# A two-helix minibinder against a Paenibacillus cAMP-binding domain

The starting design was a 74-residue minibinder that laid two helices against its target, a Paenibacillus cAMP-binding domain of the kind found in CRP or the regulatory subunits of cAMP-dependent protein kinases.

Target sequence: MNLEGVKSLKITLHKGEVLFHQGDTSAYLYRIVSGLFKVTHIHENGNVVMFNILYPGEVVPHHSLISPQEYRGTATALTECKVERILAKDWYEELEHNKDKAIEIARLLQEKIGFLHQRIDYMAIGTPAERLRLFQEWLTGYVPYEQVTELLTQEEIGQFIGVRRETVNRLLRQNSHEQM

Starting binder: SEDIREIIKFIRDAIQELRDIIREFEERQAEFERRRGGGDDEDERESHRVRQSMLEQLKAMLKALEKLLKMLTQ

The two are predicted to dock like this:
């Protein structure tokens, strides 16, 4: 019996494994303990667009933290990941009975809002080279430096920092030359 | 109680901050749309697409915070 509080189940995912699929009903929430996920959306024409990266400390999906919503994208492990799976109903029940859960949720959302605000800022004033450098530097907070260039395809990197794949390719070749 | 009042104030402040961020971002997107006639640059189109995706994410978070506030004040 697990009525003492919010129960969670520890799950390990290997690189390439899917945490949740676009369109599924969100019966669970996930706290990311370690590793990184990409979030992709599959359009009606079959195009797949990466629009988010999930990182340790987040509880996801963000739009379901208060009430059930369909998953808006597919979350796929970029690294080995450890998550805590939480029954969404247990999470909502605790929210109803413990006002401290409300401030926890607000702080989780504020942290993600801050991340998005920072991305907006560097999209406005940063060059493509600066955006790539900042993105890679941010990634080194989560993975060893030697893994950074293999986490995402060049197209996915472009979808995150707002440039086409060809621009990412050129910039990455320039960075490799300079590191020599 | 005072604890609940403090929580409500925190959430209201977060909502106002997010509304300000969204308003600023919408103004920037409107400026982009006004200059769209010269926007043949594929990198700029990707940048516009990414900014629009972030706007959608911000609006979803605003809705979540507003729902949270409603639950606490009813």
């Amino acid at each position: 019996m697990n009525l003492e509080g919010v129960k969670s189940l520890k799950i390990t995912l290997h690189k390439g494994e899917v945490l949740f699929h676009q369109g599924d009903t969100s019966a669970y929430l996930y706290r990311i303990v370690s590793g990184l996920f990409k979030v992709t959306h599959i359009h009606e024409n079959g195009n797949v667009v990466m629009f988010n990266i999930l990182y340790p400390g987040e509880v996801v999906p963000h739009h379901s933290l208060i009430s059930p919503q369909e998953y808006r994208g597919t979350a796929t492990a970029l690294t080995e990941c450890k998550v805590e799976r939480i029954l969404a109903k247990d999470w909502y029940e605790e929210l109803e009975h413990n006002k401290d859960k409300a401030i926890e949720i607000a702080r989780l959302l504020q942290e993600k809002i801050g991340f998005l605000h920072q991305r907006i800022d560097y999209m406005a004033i940063g060059t493509p080279a600066e955006r790539l450098r900042l993105f890679q530097e941010w990634l080194t907070g989560y993975v060893p430096y030697e893994q950074v260039t293999e986490l995402l395809t060049q197209e996915e990197i472009g979808q995150f920092i707002g440039v086409r794949r060809e621009t990412v390719n050129r910039l990455l070749r320039q960075n490799s030359h300079e590191q020599m | 109680s005072e604890d609940i009042r403090e929580i409500i104030k925190f959430i209201r402040d977060a909502i106002q901050e997010l509304r300000d961020i969204i308003r600023e971002f919408e103004e920037r997107q409107a400026e982009f749309e006004r200059r769209r006639g010269g926007g043949d640059d594929e990198d700029e189109r990707e940048s516009h697409r990414v900014r629009q995706s972030m706007l959608e994410q911000l609006k979803a978070m605003l809705k979540a915070l507003e729902k949270l506030l409603k639950m606490l004040t009813q």

Both binder helices followed the target's helical stretch from Lys99 to Met123. Binder helix 1 ran from Ile4, beside target Lys99, to Arg28, which formed a salt bridge with target Asp121. Helix 2 began near the target's Gly162–Arg164 loop and ran back the other way, presenting Met54, Leu58, Met61, Leu65 and Leu68 to a largely hydrophobic surface.

All structures and outcomes here were computed, so each verdict reflects a modelled interface and no affinity was measured. Every candidate was made from, and compared with, the best design so far, called the baseline.

## The middle of helix 2

The first candidate, Val50→Ala/Met61→Ile, was predicted to strengthen binding. Ala50 kept its contact with target Met123 but gave up Gln159 and Gly162. Ile61 stayed against target Leu109, Lys112 and Ile113, no longer reaching His62 or Leu116, while binder Met54 gained Met123. More compact side chains may have let the helix seat better, though neither mutation can be credited alone. Both entered the baseline.

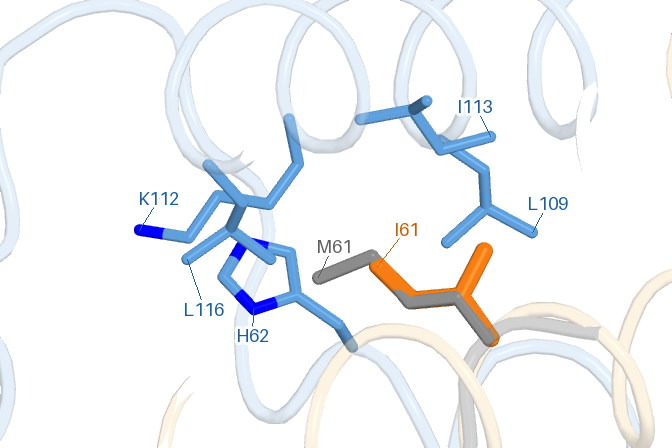
Met61→Ile among target His62, Leu109, Lys112, Ile113 and Leu116, with the old side chain gray, the new one orange and target residues blue. Each close-up shows one of several predicted models, with close polar atoms joined by dashes; a bond that most other predictions lack is treated as absent in the text.

Met54→Leu left predicted binding about the same. Leucine preserved the contacts with target Arg119, Ile120 and Met123 but fell short of Leu116. A shorter hydrophobic side chain apparently sufficed, and the baseline kept methionine.

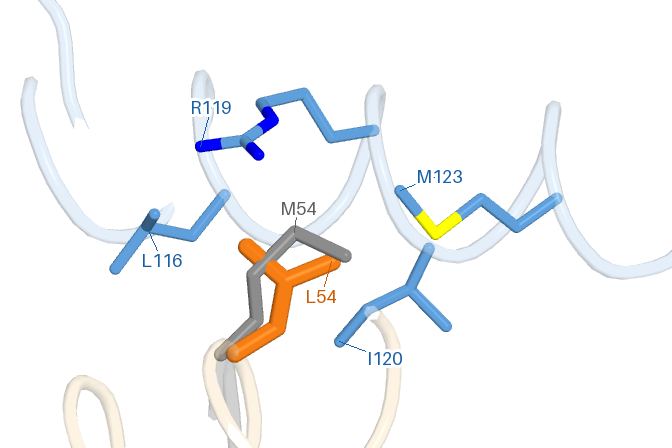
Met54→Leu beside target Leu116, Arg119, Ile120 and Met123.

## Polar positions along the interface

Glu2→His/Gln57→Tyr was predicted to weaken binding and was dropped. His2 touched target Ile103 but lost the glutamate's salt bridge to Arg107. Tyr57 traded a hydrogen bond to target Asn52 for one to His62. Farther away, binder Asp43 lost its salt bridge to target Arg164 and its hydrogen bond to Thr167. The missing charge pairs offered a plausible explanation, without showing which mutation was responsible.

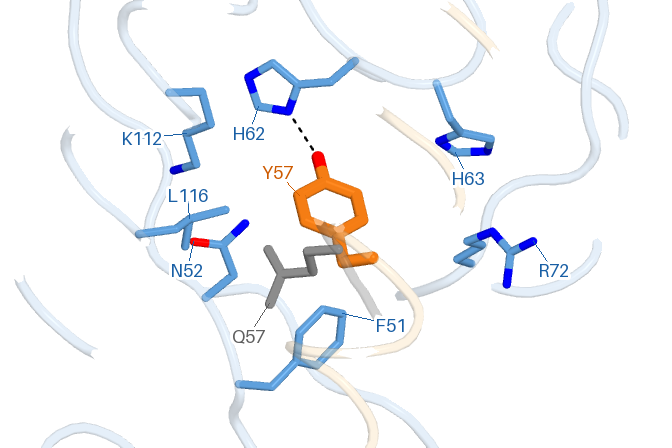
Gln57→Tyr with target Phe51, Asn52, His62, His63, Arg72, Lys112 and Leu116.

Weaker binding was also predicted for Arg49→Tyr. The arginine had no consistent partner on the target, and the tyrosine only grazed Asn47. Some contacts disappeared elsewhere, including binder Arg51 against target Met123, but the local contacts did not explain the outcome. Arg49 stayed.

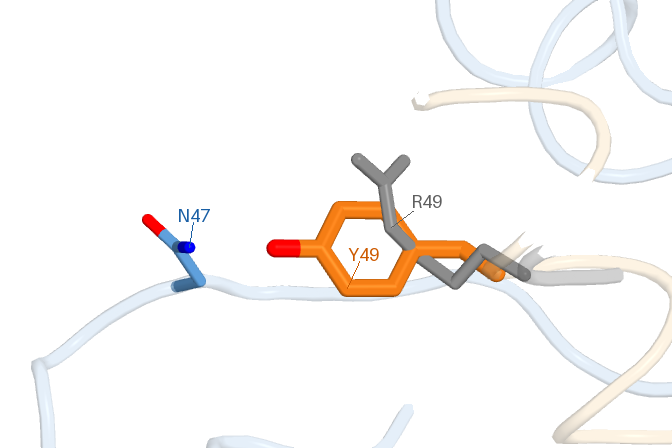
Arg49→Tyr near target Asn47.

The candidate Ile11→Phe/Ser47→Asp was predicted to weaken binding. Phe11 made fuller contact than isoleucine had, meeting target Ala102, Ile103 and Ala106. Asp47 gained a salt bridge to target Arg131 but lost the serine's close approach and backbone-to-backbone hydrogen bond to Gly162. Binder Glu42 also ended up near the like-charged target Glu166. Disturbing the fit at this loop may have outweighed the gains, and neither mutation was kept.

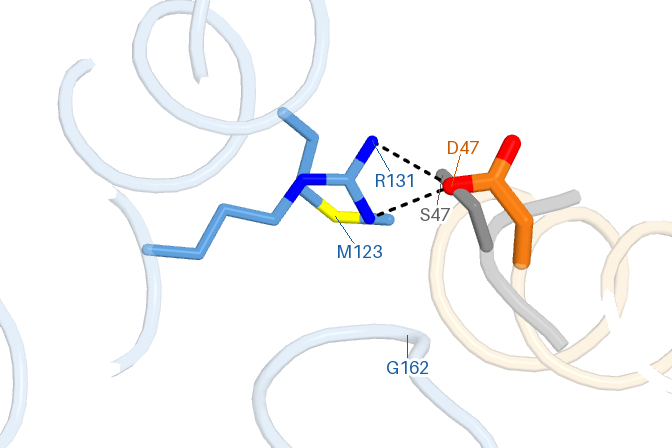
Ser47→Asp with target Met123, Arg131 and Gly162.

With Ser47→Asn/Ile61→Arg, binding was predicted to weaken, so the baseline stood. Asn47 retained the backbone bond to target Gly162 and added a hydrogen bond to the backbone of Met123. Arg61 hydrogen-bonded to target His62 and the Leu109 backbone, but left Lys112 and Ile113. Placing a charge in this mostly hydrophobic site was a likely cost, since new hydrogen bonds often fail to repay the loss of surrounding water. Asn47 may also have contributed.

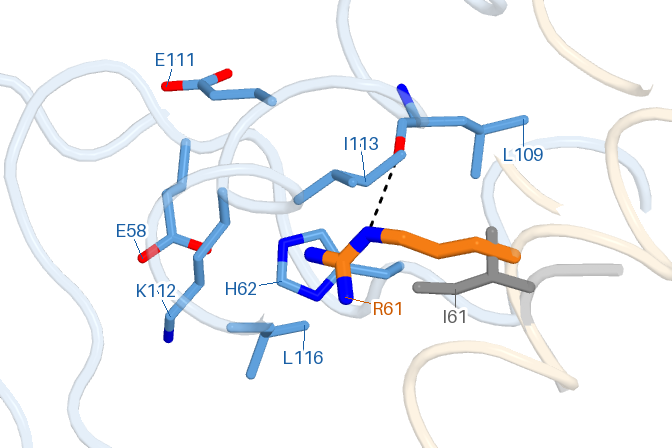
Ile61→Arg among target Glu58, His62, Leu109, Glu111, Lys112, Ile113 and Leu116.

## The first half of helix 1

Glu2→Arg/Phe10→Trp was predicted to weaken binding and was set aside. Arg2 lost both the salt bridge to target Arg107 and the backbone hydrogen bond to Asp100. Trp10, despite its larger ring, kept only target Ala106 and Gln110, losing Ile103 and Arg107. Either the charge reversal or a poorly fitting ring could have been the cause.

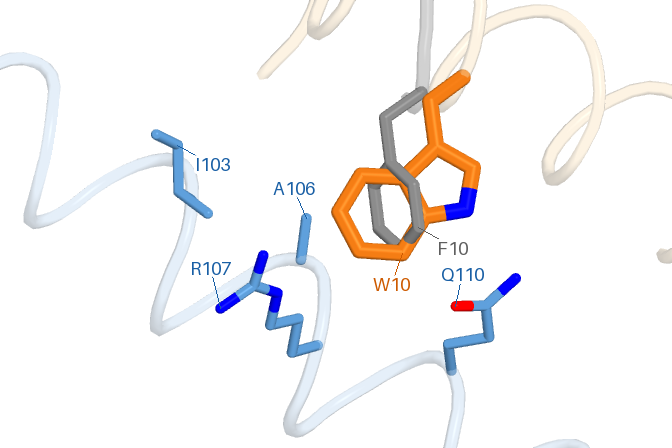
Phe10→Trp beside target Ile103, Ala106, Arg107 and Gln110.

For Ala14→Ile, the prediction was stronger binding. Alanine had only brushed target Gln110 in the baseline, whereas isoleucine rested against both Gln110 and Ala106. The larger hydrophobic side chain probably filled spare room between the helices, even though binder Phe10 lost target Ile103 and binder Leu65 lost Ala106. This gain could be assigned to a single mutation, and Ile14 joined the baseline.

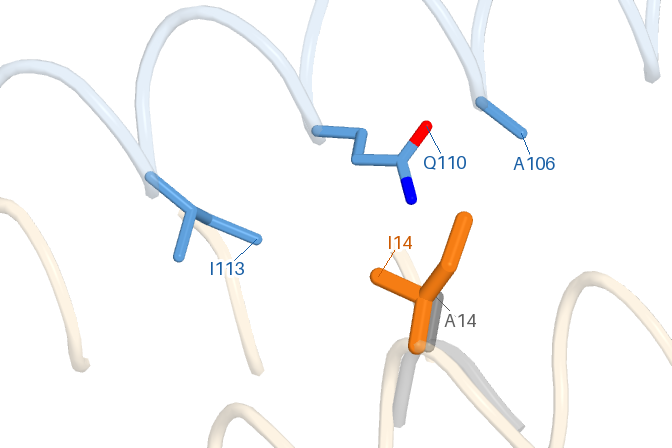
Ala14→Ile facing target Ala106, Gln110 and Ile113.

## Around the Gly162–Arg164 loop

Glu46→Met/Ser53→Ala made little difference to predicted binding. Met46 kept the glutamate's contacts with target Gly162 and Val163 and added Arg164. Ala53 settled against target Val49 and Phe51, where serine had only skimmed Phe51. Losses elsewhere, including binder Ile61 against target Lys112, may have offset these additions. The pair was not adopted.

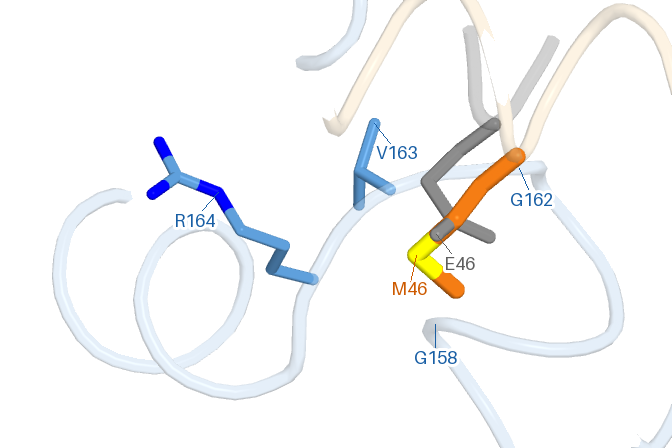
Glu46→Met beside target Gly158, Gly162, Val163 and Arg164.

Leu18→Lys/Asp43→Glu was predicted to weaken binding, although both positions kept their partners. Glu43 preserved the salt bridge to target Arg164 and the hydrogen bonds to its backbone and to Thr167. Lys18 still lay against target Ile113, but brought a charge to a hydrophobic contact. That mismatch was a reasonable suspect, though the longer acid could also have shifted the helix. Both were discarded.

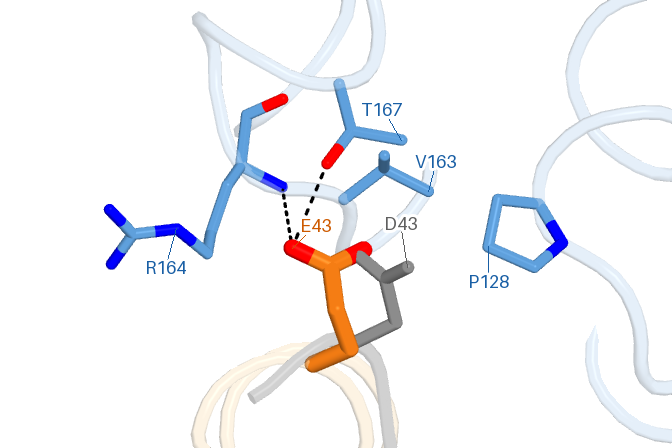
Asp43→Glu with target Pro128, Val163, Arg164 and Thr167.

## Aromatic and polar side chains along the target helix

Predicted binding was essentially unchanged by Phe25→Tyr/Leu72→Ala. Tyr25 stayed against target Ile120 and added hydrogen bonds to His117 and Asp121. Ala72 lost the leucine's contact with target Ala102 and barely reached Lys99. A gain and a loss may have cancelled, or both may have been minor. Neither was carried forward.

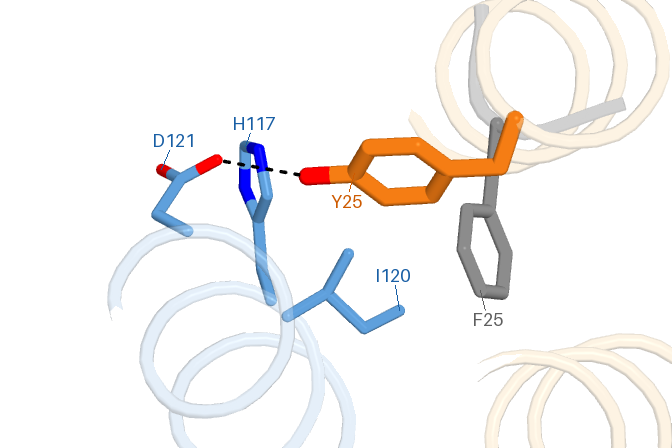
Phe25→Tyr beside target His117, Ile120 and Asp121.

Phe10→Tyr was predicted to neither strengthen nor weaken binding. The ring remained against target Ala106 and Arg107, and its new hydroxyl came with a hydrogen bond to Gln110. Such a bond may do little more than replace one to water. Phe10 was retained.

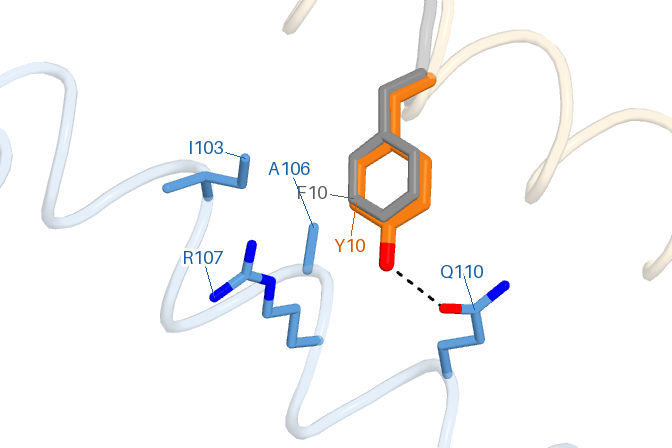
Phe10→Tyr with target Ile103, Ala106, Arg107 and Gln110.

Ile21→Tyr/Met54→Gln likewise left predicted binding near the baseline and was not kept. Tyr21 extended its reach from target His117 to Ile120. Gln54 lost target Met123 but hydrogen-bonded to Arg119 and the Phe51 backbone. Binder Arg28 lost its salt bridge to target Asp121, and the exchanges appeared to balance.

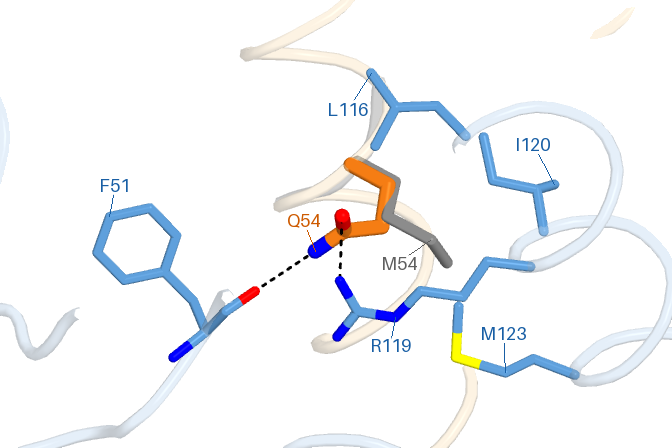
Met54→Gln, from the paired mutation, among target Phe51, Leu116, Arg119, Ile120 and Met123.

## Along helix 2

Met71→Gln had no clear effect on predicted binding. Methionine had leaned on target Leu95, while glutamine only lightly touched Leu95 and Ile66. This contact near the binder's end seemed to contribute little, and Met71 remained.

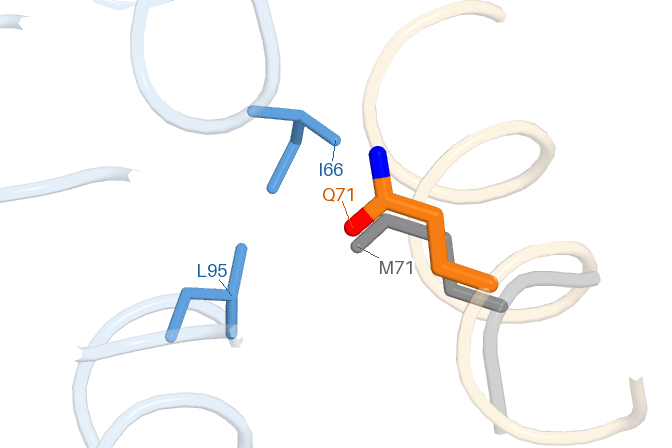
Met71→Gln near target Ile66 and Leu95.

Binding was predicted to stay much the same with Glu56→Trp. Both side chains merely grazed target Arg72, so the large ring apparently found little surface to cover. The baseline was unchanged.

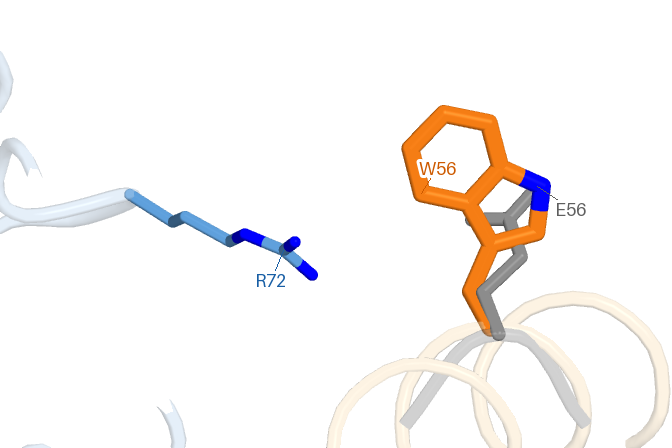
Glu56→Trp near target Arg72.

On its own, Met54→Gln also left predicted binding about level. Glutamine kept target Arg119 and Ile120, exchanging Leu116 and Met123 for hydrogen bonds to Arg119 and the Phe51 backbone. The site seemed to accept a neutral polar side chain that found partners, but the mutation was not adopted.

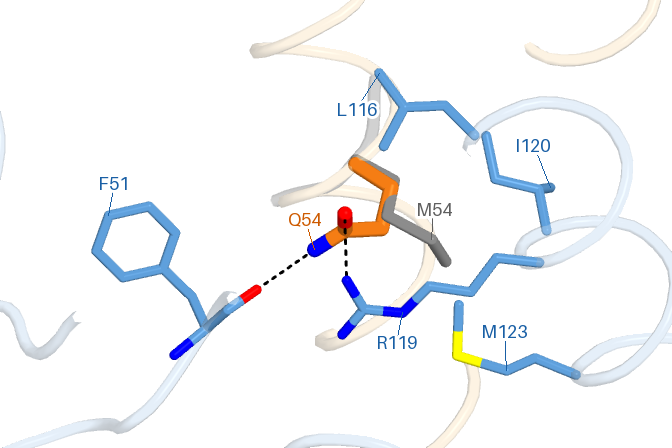
Met54→Gln alone, among target Phe51, Leu116, Arg119, Ile120 and Met123.

## What the target wants from a binder

The best design carried Ala14→Ile/Val50→Ala/Met61→Ile. It had a confidently modelled interface and was predicted to bind more strongly than the starting design.

Final binder: SEDIREIIKFIRDIIQELRDIIREFEERQAEFERRRGGGDDEDERESHRARQSMLEQLKAILKALEKLLKMLTQ

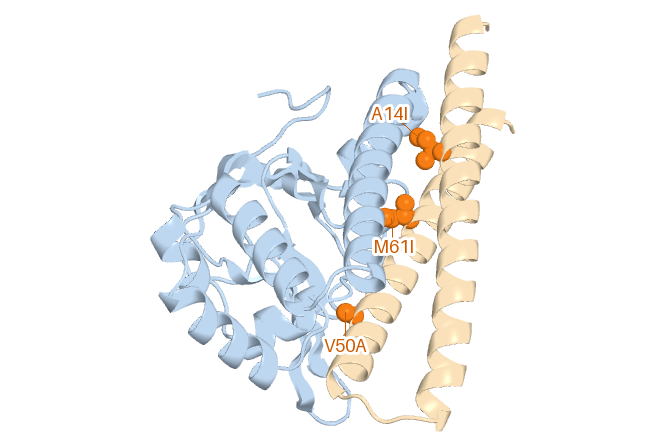
The final complex, with the target pale blue, the binder pale orange and side chains that differ from the start as orange spheres.

The predictions favored a well-fitted hydrophobic face along the target helix from Ala102 to Met123. The clearest preference was isoleucine over alanine at binder position 14, facing target Ala106 and Gln110. Ala50 and Ile61 were favored as a pair. Binder Leu18, Leu58, Leu65 and Leu68 continued this face, though their individual contributions were not isolated. Position 10 accepted phenylalanine or tyrosine, and position 54 accepted methionine, leucine or glutamine.

At the polar end, the favored design kept binder Ser47 close to target Gly162, and Asp43 paired with target Arg164 and Thr167. Retaining the acid at binder position 2 also looked prudent.

The predictions argued against tyrosine at binder position 49 and, less firmly because those mutations came in pairs, against positive charges at 18 or 61, larger side chains at 47 and tryptophan at 10. Extra hydrogen bonds or bulk at the edges brought no predicted gain, whereas filling room within the hydrophobic face did.